# Antibody Fv variants against a DUF2845 domain-containing protein

The target, a DUF2845 domain-containing protein from Gammaproteobacteria: MMKTTLLAALLLLASLAQASSTLRCGSELISLGDSAWEVLRKCGEPVNQSQLGLKLQRDEYGLRYDVGVEEWIYGPRNGMYHILRFEGGRLRDIRSERNL

The starting Fv, with heavy (HC) and light (LC) chains each numbered sequentially: VH: EVQLVQSGAEVKKPGESLKISCKGSGYTFTNYLIGWVRQMPGKGLEWMGIISPSESILRYSPSFQGQVTISADKSITTAYLQWSSLKASDTAMYYCARFPSTIDDPSKWLWGQGTLVTVSS VL: DIVMTQTPLSSPVTLGQPASISCRSSQSLVFSESKNLLSWLQQRPGQPPRLLIYEASNRASGVPDRFSGSGAGTDFTLKISRVEAEDVGVYYCMQDRELPVTFGGGTKVEIK

Predicted structure:
């Protein structure tokens, strides 16, 4: 029971670790919240860029508005692809995969 | 030699279309972004937009969005600036500039020689 | 948009004397720990712009050491220690920390 619970927690932690908060590009580090321009200047041009549509967001007053969602793919580097998701021009997710 | 060579001066009438070019040579074209800059007679510099050689990154200045088209053809190491219908107020010098694509790139900014566009009746 | 404010508008200078040009940005130009994405350009009469200084303080290749850049954050300075006749022209600061890329209004350096 306790070992099974620990394994499930470890698998959840491994799952959370795949949603990284940073990515190294050469001597630079990108982080969640960076602008697309910052990412471009640190990591260069992606091998693929896709527009994924719109996402509903709310401002500080609760008014709804839409932001664009785009996905940039980097790699392969050491057998890994890095998939970056931008919402409203800001980096919101970094994941790494061996296969697309 | 590392350079950006722009197409020659143009004399056009209002309402005509125009496409001017900026050819990069002596370096790996796909490692750099290309920007376009307008300088009206006797005025300062105005950024128009920037493009990656694959065209996967294309961003316009708000002042120029919808007014011009920026494109690139990496197979011939050339970027373009294009108007569908010129106005007399488009009379200006147009520069292309090579931007570093990453902060670690030891090659720095490079400017083309300029293309004078004159639009008059 | 980051507004770049350049002063003075005109800088008439006696040959051999120093010149100093100020550029202020409406937002910080700090990009990484020590890098500020501020460049200085020289445009001689009838010529395209030429890069003088990149990352606030680094001289571009072939730029004489009488040109120096300093500053960080929002305040930047270009200095010419001894103005020569060939230094006549318009000087621009430029930022590419964020899009759109923006320029200062220019400073005309001329010999009085």
């Amino acid at each position: 029971m306790m070992k099974t619970t620990l394994l499930a927690a470890l698998l959840l932690l491994a799952s959370l670790a795949q949603a990284s908060s940073t990515l190294r590009c050469g001597s630079e580090l990108i982080s969640l919240g960076d602008s697309a321009w910052e990412v471009l200047r640190k990591c260069g041009e992606p091998v693929n860029q896709s527009q994924l549509g719109l996402k509903l967001q709310r401002d500080e007053y609760g008014l709804r508005y839409d932001v664009g969602v785009e996905e940039w793919i980097y790699g392969p580097r050491n057998g890994m692809y890095h998939i970056l998701r931008f919402e409203g021009g800001r980096l919101r997710d970094i994941r790494s995969e061996r296969n697309l | 030699e590392v350079q950006l060579v722009q197409s020659g001066a143009e004399v056009k009438k209002p309402g005509e279309s125009l496409k001017i070019s900026c050819k990069g040579s002596g370096y790996t074209f796909t490692n750099y972004l290309i920007g376009w800059v307008r300088q009206m007679p006797g005025k300062g510099l105005e950024w128009m937009g920037i493009i990656s050689p694959s065209e996967s990154i294309l961003r316009y200045s708000p002042s120029f969005q919808g007014q011009v088209t920026i494109s690139a053809d990496k197979s011939i190491t050339t970027a373009y600036l294009q108007w569908s219908s010129l106005k007399a107020s488009d009379t200006a010098m147009y520069y292309c500039a090579r931007f570093p694509s990453t902060i670690d790139d030891p090659s720095k900014w490079l400017w083309g020689q300029g293309t004078l566009v004159t639009v008059s009746s | 948009d980051i507004v770049m404010t350049q002063t003075p508008l005109s800088s008439p200078v006696t040959l051999g004397q120093p010149a100093s040009i100020s550029c202020r940005s409406s937002q910080s130009l700090v990009f990484s720990e020590s890098k500020n994405l501020l460049s200085w350009l020289q445009q001689r009469p009838g010529q395209p712009p030429r890069l003088l200084i990149y990352e606030a303080s680094n001289r571009a290749s072939g730029v004489p050491d009488r040109f120096s850049g300093s500053g960080a954050g929002t305040d930047f300075t270009l200095k010419i220690s001894r103005v020569e006749a060939e230094d006549v022209g318009v000087y621009y600061c430029m930022q590419d920390r964020e899009l759109p890329v923006t320029f200062g209004g220019g400073t005309k350096v001329e010999i009085k």

All structures and effects on binding are computed with a model, not measured.

## Trial 1: HC S54A

HC S54A, in CDR-H2, is strongly disfavored by the calculation. The serine hydrogen-bonds to Glu45 in a target loop, whereas the alanine variant cannot be placed reliably on the target. The hydroxyl may be an important anchor in this version of CDR-H2. The starting design remains the reference.

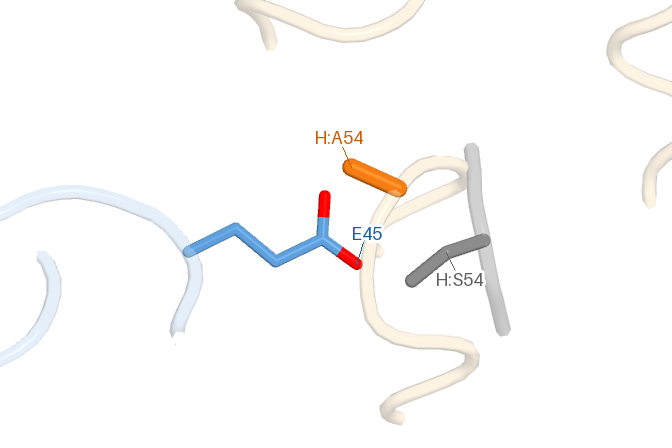
HC S54A laid onto the reference pose beside target Glu45, with the old side chain gray, the new one orange and target residues blue. The close-ups each come from a single predicted structure, whose polar contacts are dashed; the description keeps to bonds found in a majority of the models.

## Trial 2: HC L33R

The calculation strongly disfavors HC L33R, in CDR-H1. Leucine rests against Trp37 and Leu40 of the target helix, and with arginine no dependable complex emerges. A long, charged side chain probably suits this hydrophobic patch poorly, and leucine stays.

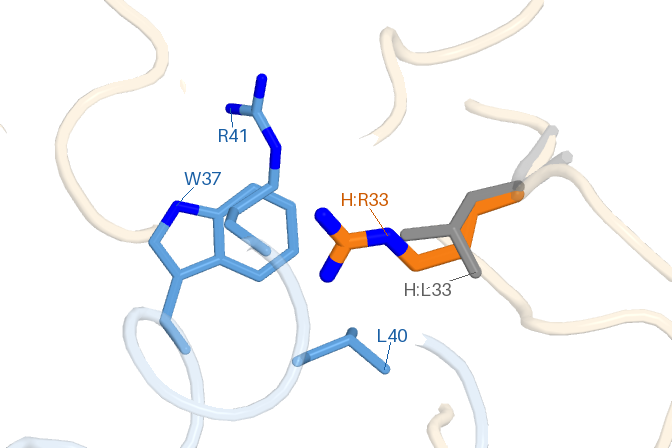
HC L33R superposed on the reference pose, with target Trp37, Leu40 and Arg41.

## Trial 3: HC S101I

The CDR-H3 replacement HC S101I is strongly favored. Serine only grazes target Leu40, Arg41 and Gly44, while isoleucine packs against Leu40, Gly44 and Glu45 and forms a backbone hydrogen bond with Arg41. The branched hydrocarbon appears to fill space where the target helix runs into a loop. This variant becomes the reference.

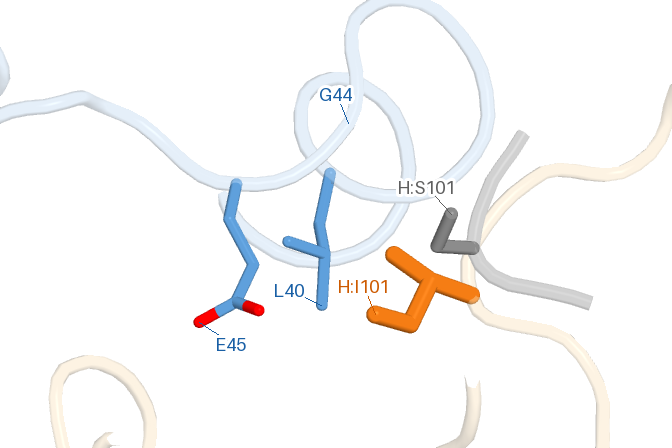
HC S101I with target Leu40, Gly44 and Glu45.

## Trial 4: LC D96V

LC D96V, in CDR-L3, is disfavored. Valine preserves the backbone hydrogen bond with target Trp37 but cannot reproduce the aspartate's salt bridge to target Arg41. Losing that charge pair is the likely cost, and the reference keeps its acid.

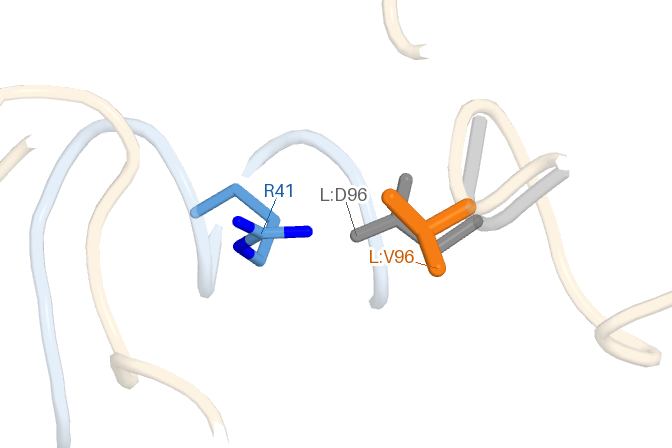
LC D96V beside target Arg41.

## Trial 5: HC T28S, I101S, T102S and S107Y

Together, HC T28S in CDR-H1 and HC I101S, T102S and S107Y in CDR-H3 are strongly disfavored. HC Ser101 merely brushes target Leu40 and Arg41, and HC Ser102 loses most of the threonine's contact with Arg41. HC positions 28 and 107 have no persistent partner before or after. Given trial 3, removing the isoleucine could explain much of the drop, though the others may contribute. None is kept.

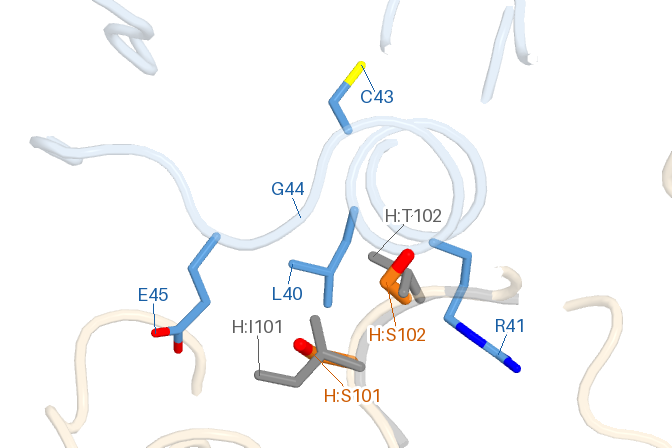
HC I101S and T102S with target Leu40, Arg41, Cys43, Gly44 and Glu45.

## Trial 6: HC I57F

The calculation favors HC I57F, in CDR-H2. Isoleucine already touches target Leu40 and Trp72, and phenylalanine extends the contact to Ala36 and Trp37. Its ring seems to cover more of the hydrophobic surface between helix and strand. Elsewhere, HC Ser52 gains packing with target Glu45, while LC Arg97 loses packing with target Glu38. The replacement joins the reference.

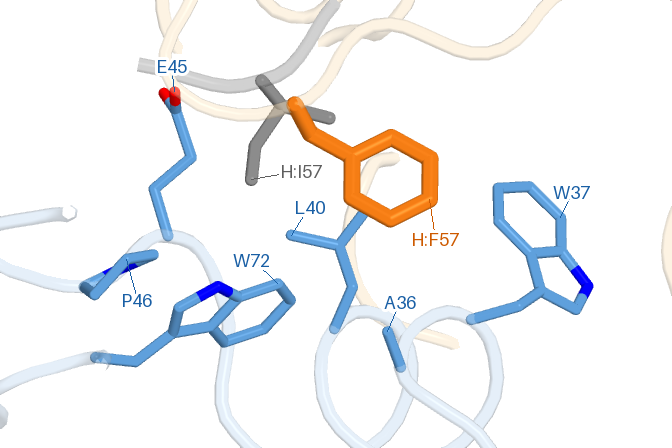
HC I57F among target Ala36, Trp37, Leu40, Glu45, Pro46 and Trp72.

## Trial 7: HC T102D

HC T102D is neither favored nor disfavored. Threonine lies against target Arg41, which aspartate hardly reaches. Further along CDR-H3, however, HC Ile103 gains contact with target Glu28 and HC Asp104 hydrogen-bonds to target Ser27. Gains and losses may cancel, and the reference is unchanged.

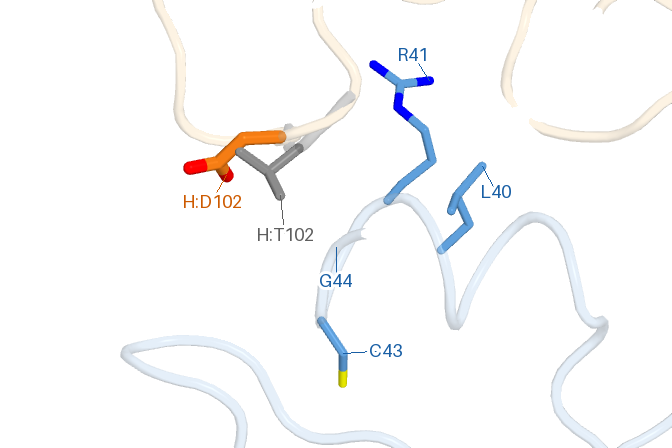
HC T102D with target Leu40, Arg41, Cys43 and Gly44.

## Trial 8: HC L33Y, S54E and I103Y with LC E98V

Combining HC L33Y, S54E and I103Y with LC E98V is strongly disfavored. In the reference, HC Leu33 covers target Trp37 and Leu40, HC Ser54 bonds to target Glu45, and HC Ile103 pairs its backbone with that of target Arg41. LC Glu98 only skims target Trp37. The variant has no trustworthy pose and is dropped. Crowding by the tyrosines or repulsion between HC Glu54 and target Glu45 is plausible, but no single cause can be assigned.

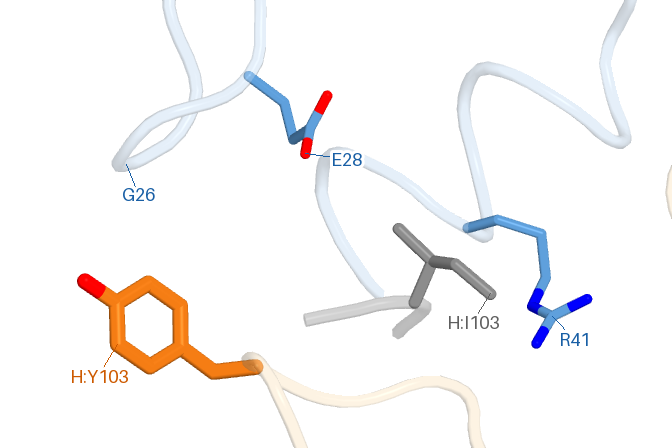
HC I103Y overlaid on the reference pose, with target Gly26, Glu28 and Arg41.

## Trial 9: HC S54F, S56Y and T102I with LC D96E

HC S54F, S56Y and T102I, made alongside LC D96E, are favored by the calculation. Both serines hydrogen-bond to target Glu45, and their aromatic successors hold it through backbone hydrogen bonds and packing. HC Tyr56 also lies along target Pro46, Val47, Asn48 and Gln49, reaching from the loop onto a strand.

At HC 102, contact moves from target Arg41 to Gly44, while LC Glu96 preserves the aspartate's links to target Trp37 and Arg41. HC Glu55 and Pro100 gain backbone hydrogen bonds with target Glu45 and Arg41, respectively, and HC Ile101 loses its packing against Glu45. The broader CDR-H2 surface is an attractive explanation, although this trial cannot apportion credit. All four replacements enter the reference.

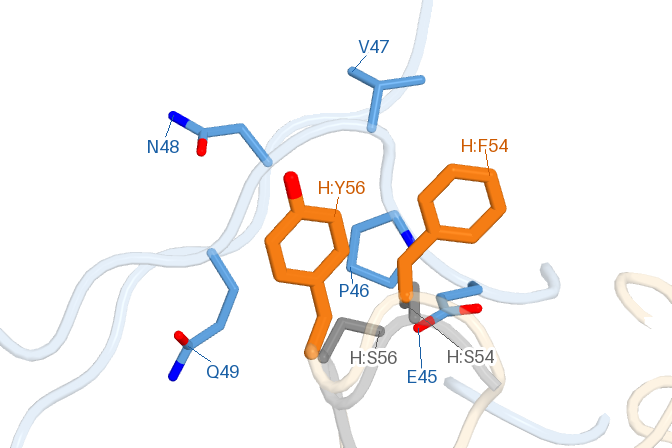
HC S56Y and S54F along target Glu45, Pro46, Val47, Asn48 and Gln49.

## Trial 10: HC S52H

HC S52H, in CDR-H2, comes out disfavored. Serine nestles against target Glu45 and hydrogen-bonds to it, whereas histidine scarcely meets it. HC Phe54 and Glu55 also lose their hold on Glu45, although HC Tyr56 picks up target Leu40. The imidazole is probably too bulky for this close fit, so serine is retained.

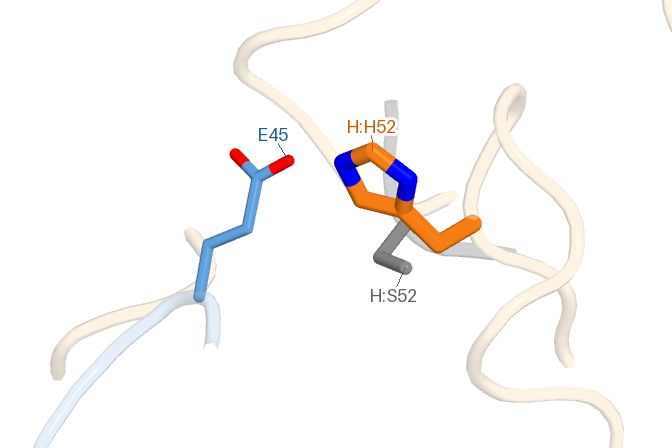
HC S52H next to target Glu45.

## Trial 11: HC Y56S

The reversion HC Y56S is strongly disfavored by the calculation. Tyrosine spans target Glu45 through Gln49, but serine here makes no lasting contact. The pose shifts, HC Glu55 loses its backbone hydrogen bond with target Glu45, and HC Phe99 leaves target Trp37 and Arg41. This suggests that the tyrosine helps orient the whole Fv in the present background, and it stays.

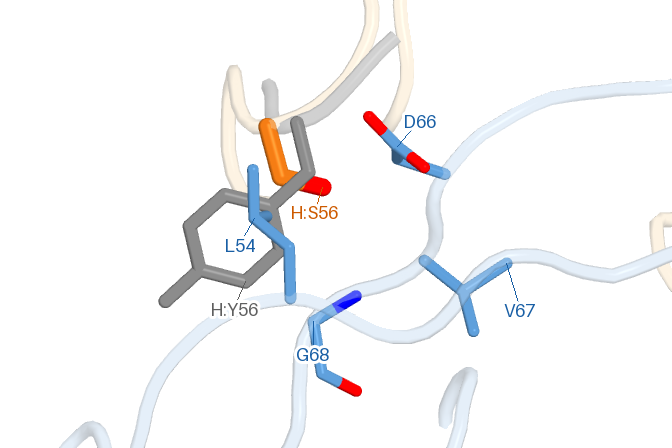
HC Y56S, with the reference binder laid onto the variant's pose, near target Leu54, Asp66, Val67 and Gly68.

## Trial 12: HC F54A, I101S, I102S and I103N

The calculation strongly disfavors the combination of HC F54A, I101S, I102S and I103N. HC Ala54 retains the backbone hydrogen bond with target Glu45 but loses the ring's packing. In CDR-H3, the isoleucines' packing against target Leu40, Arg41 and Gly44 and their backbone bonds with Arg41 give way to glancing contacts.

LC Phe31 gains contact with target Glu38, LC Lys35 forms a salt bridge with target Glu28, and HC Asp104 no longer sits close to that acid. The lost hydrophobic surface apparently outweighs all this, and the reference stands.

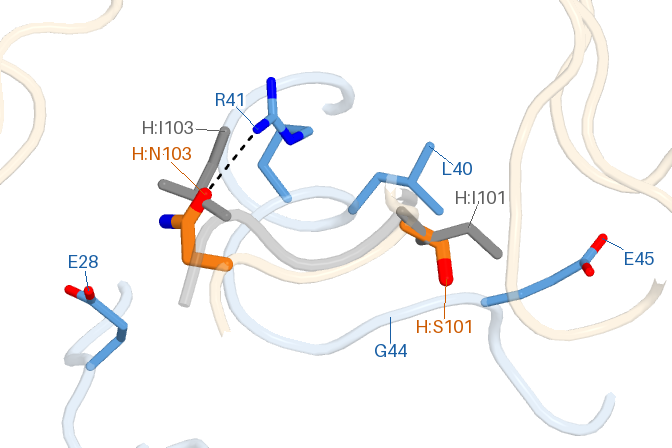
HC I101S and I103N with target Glu28, Leu40, Arg41, Gly44 and Glu45.

## Trial 13: LC R97K

The calculation is essentially indifferent to LC R97K, in CDR-L3. Arginine has packing and a salt bridge with target Glu38, plus a backbone hydrogen bond with target Trp37, while lysine only brushes Trp37. LC Phe31 gains contact with Glu38 and may compensate, but the contacts do not fully explain the tolerance. Arginine is kept.

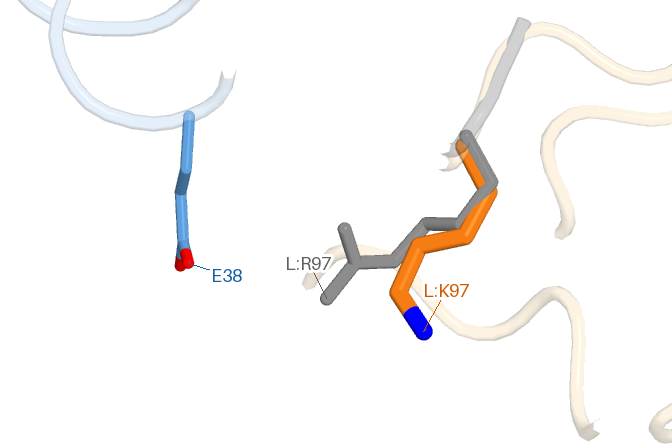
LC R97K beside target Glu38.

## Trial 14: HC D104K

The CDR-H3 charge reversal HC D104K is roughly neutral. Aspartate hydrogen-bonds to target Ser27 but sits near the like charge of target Glu28, and lysine engages neither consistently. Losing an attraction along with a repulsion may leave little net effect. The reference does not change.

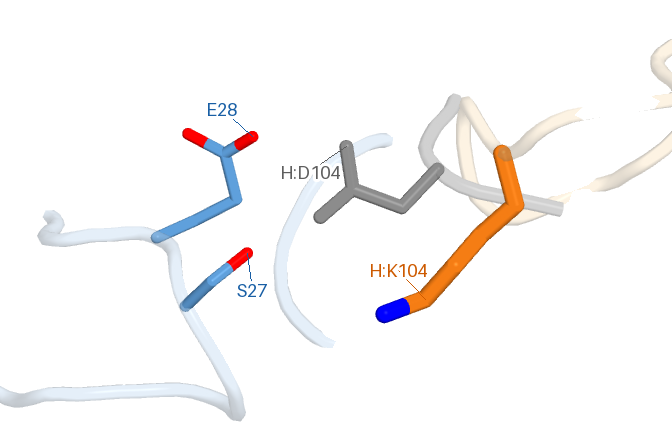
HC D104K with target Ser27 and Glu28.

## Trial 15: HC L33I, Y56W and D104H with LC S32R

As a set, HC L33I, Y56W and D104H with LC S32R are disfavored. HC Ile33 keeps target Trp37 but loses Leu40, and HC Trp56 reproduces the tyrosine's contacts except for target Val47. HC His104 gives up the hydrogen bond to target Ser27. In CDR-L1, LC Arg32 trades the serine's hydrogen bond with target Glu28 for packing and a salt bridge. Thinner hydrophobic contact may outweigh the new charge pair, but the effects cannot be separated. The set is not adopted.

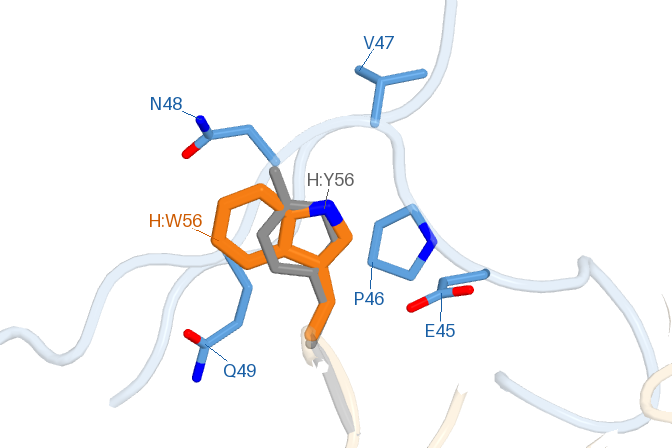
HC Y56W along target Glu45, Pro46, Val47, Asn48 and Gln49.

## Trial 16: HC P53L

HC P53L is disfavored by the calculation. Proline hardly contacts target Glu45, and leucine finds no stable partner. The neighbors change more: HC Ser52 loses its packing against Glu45, and HC Phe54 and Glu55 lose their backbone hydrogen bonds to it. Proline's restricted backbone probably holds CDR-H2 in shape, and it remains in the reference.

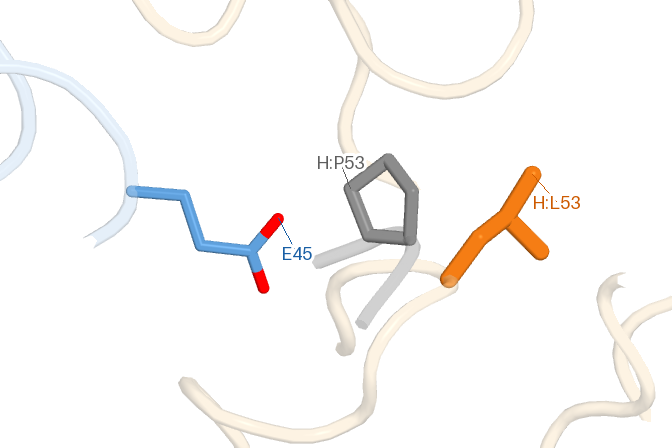
HC P53L near target Glu45.

## Trial 17: HC F99E

In CDR-H3, HC F99E is strongly disfavored. Phenylalanine sits against target Trp37 and Arg41, and the glutamate variant yields no reliable binding geometry. An acid could in principle pair with the arginine, but the site seems to need a broad nonpolar face. Phenylalanine is retained.

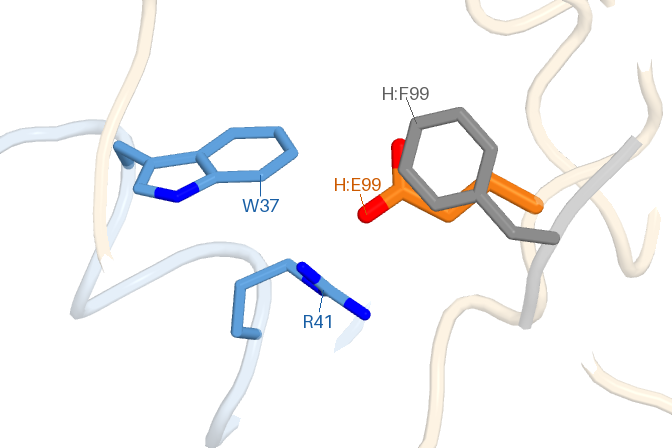
HC F99E superposed on the reference pose, with target Trp37 and Arg41.

## Trial 18: HC P100K

HC P100K makes little difference to the calculation. Proline and lysine both form a backbone hydrogen bond with target Arg41, so this CDR-H3 position appears to contribute mainly through its main chain. The reference keeps proline.

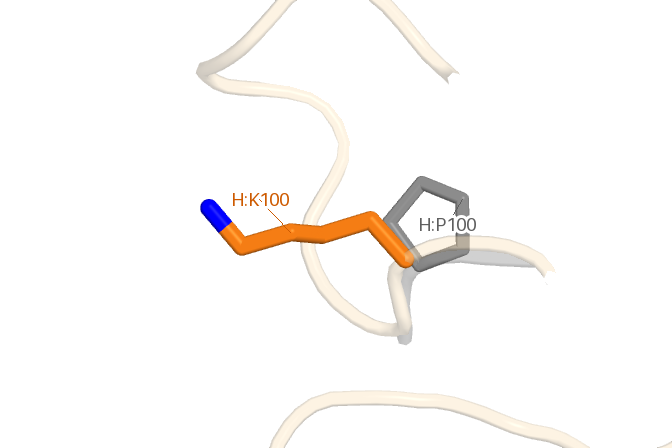
HC P100K, with no target residue close enough to be drawn.

## The final design and what the target wants

The best design overall is that of trial 9, which the calculation strongly favors over the start. It carries HC S54F, S56Y, I57F, S101I and T102I with LC D96E, and its interface is predicted with confidence.

Final sequence: VH: EVQLVQSGAEVKKPGESLKISCKGSGYTFTNYLIGWVRQMPGKGLEWMGIISPFEYFLRYSPSFQGQVTISADKSITTAYLQWSSLKASDTAMYYCARFPIIIDDPSKWLWGQGTLVTVSS VL: DIVMTQTPLSSPVTLGQPASISCRSSQSLVFSESKNLLSWLQQRPGQPPRLLIYEASNRASGVPDRFSGSGAGTDFTLKISRVEAEDVGVYYCMQERELPVTFGGGTKVEIK

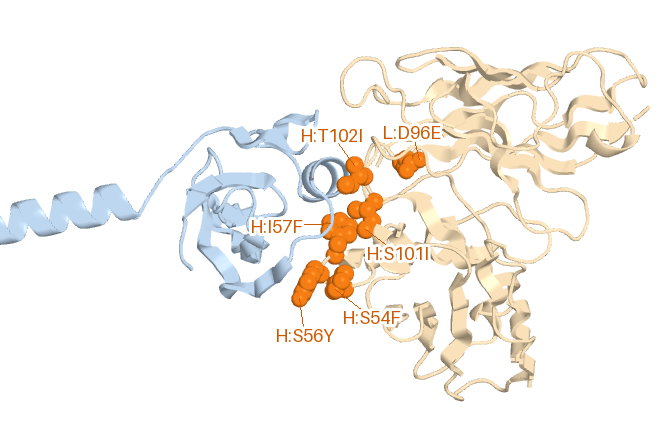
The final complex, with the target pale blue, the binder pale orange and side chains that differ from the start as orange spheres.

The predictions favor hydrophobic cover for the target helix around Trp37, Leu40 and Arg41: leucine at HC 33, phenylalanine at HC 57 and 99, and isoleucine at HC 101. They also prefer an acid at LC 96 to pair with target Arg41, which CDR-H3 holds through backbone hydrogen bonds. Around target Glu45, they favor a small serine at HC 52, proline at HC 53 and a tyrosine at HC 56 that reaches along the adjoining strand. HC Phe54 and Ile102 belong to the preferred combination, though neither is tested alone.

Predicted binding changes little with lysine at HC 100, HC 104 or LC 97, or with aspartate at HC 102. The predictions argue against charge at HC 33 or 99, against shrinking HC 56 or 101 to serine, and against bulkier residues at HC 52 or 53 that disturb the hold on target Glu45.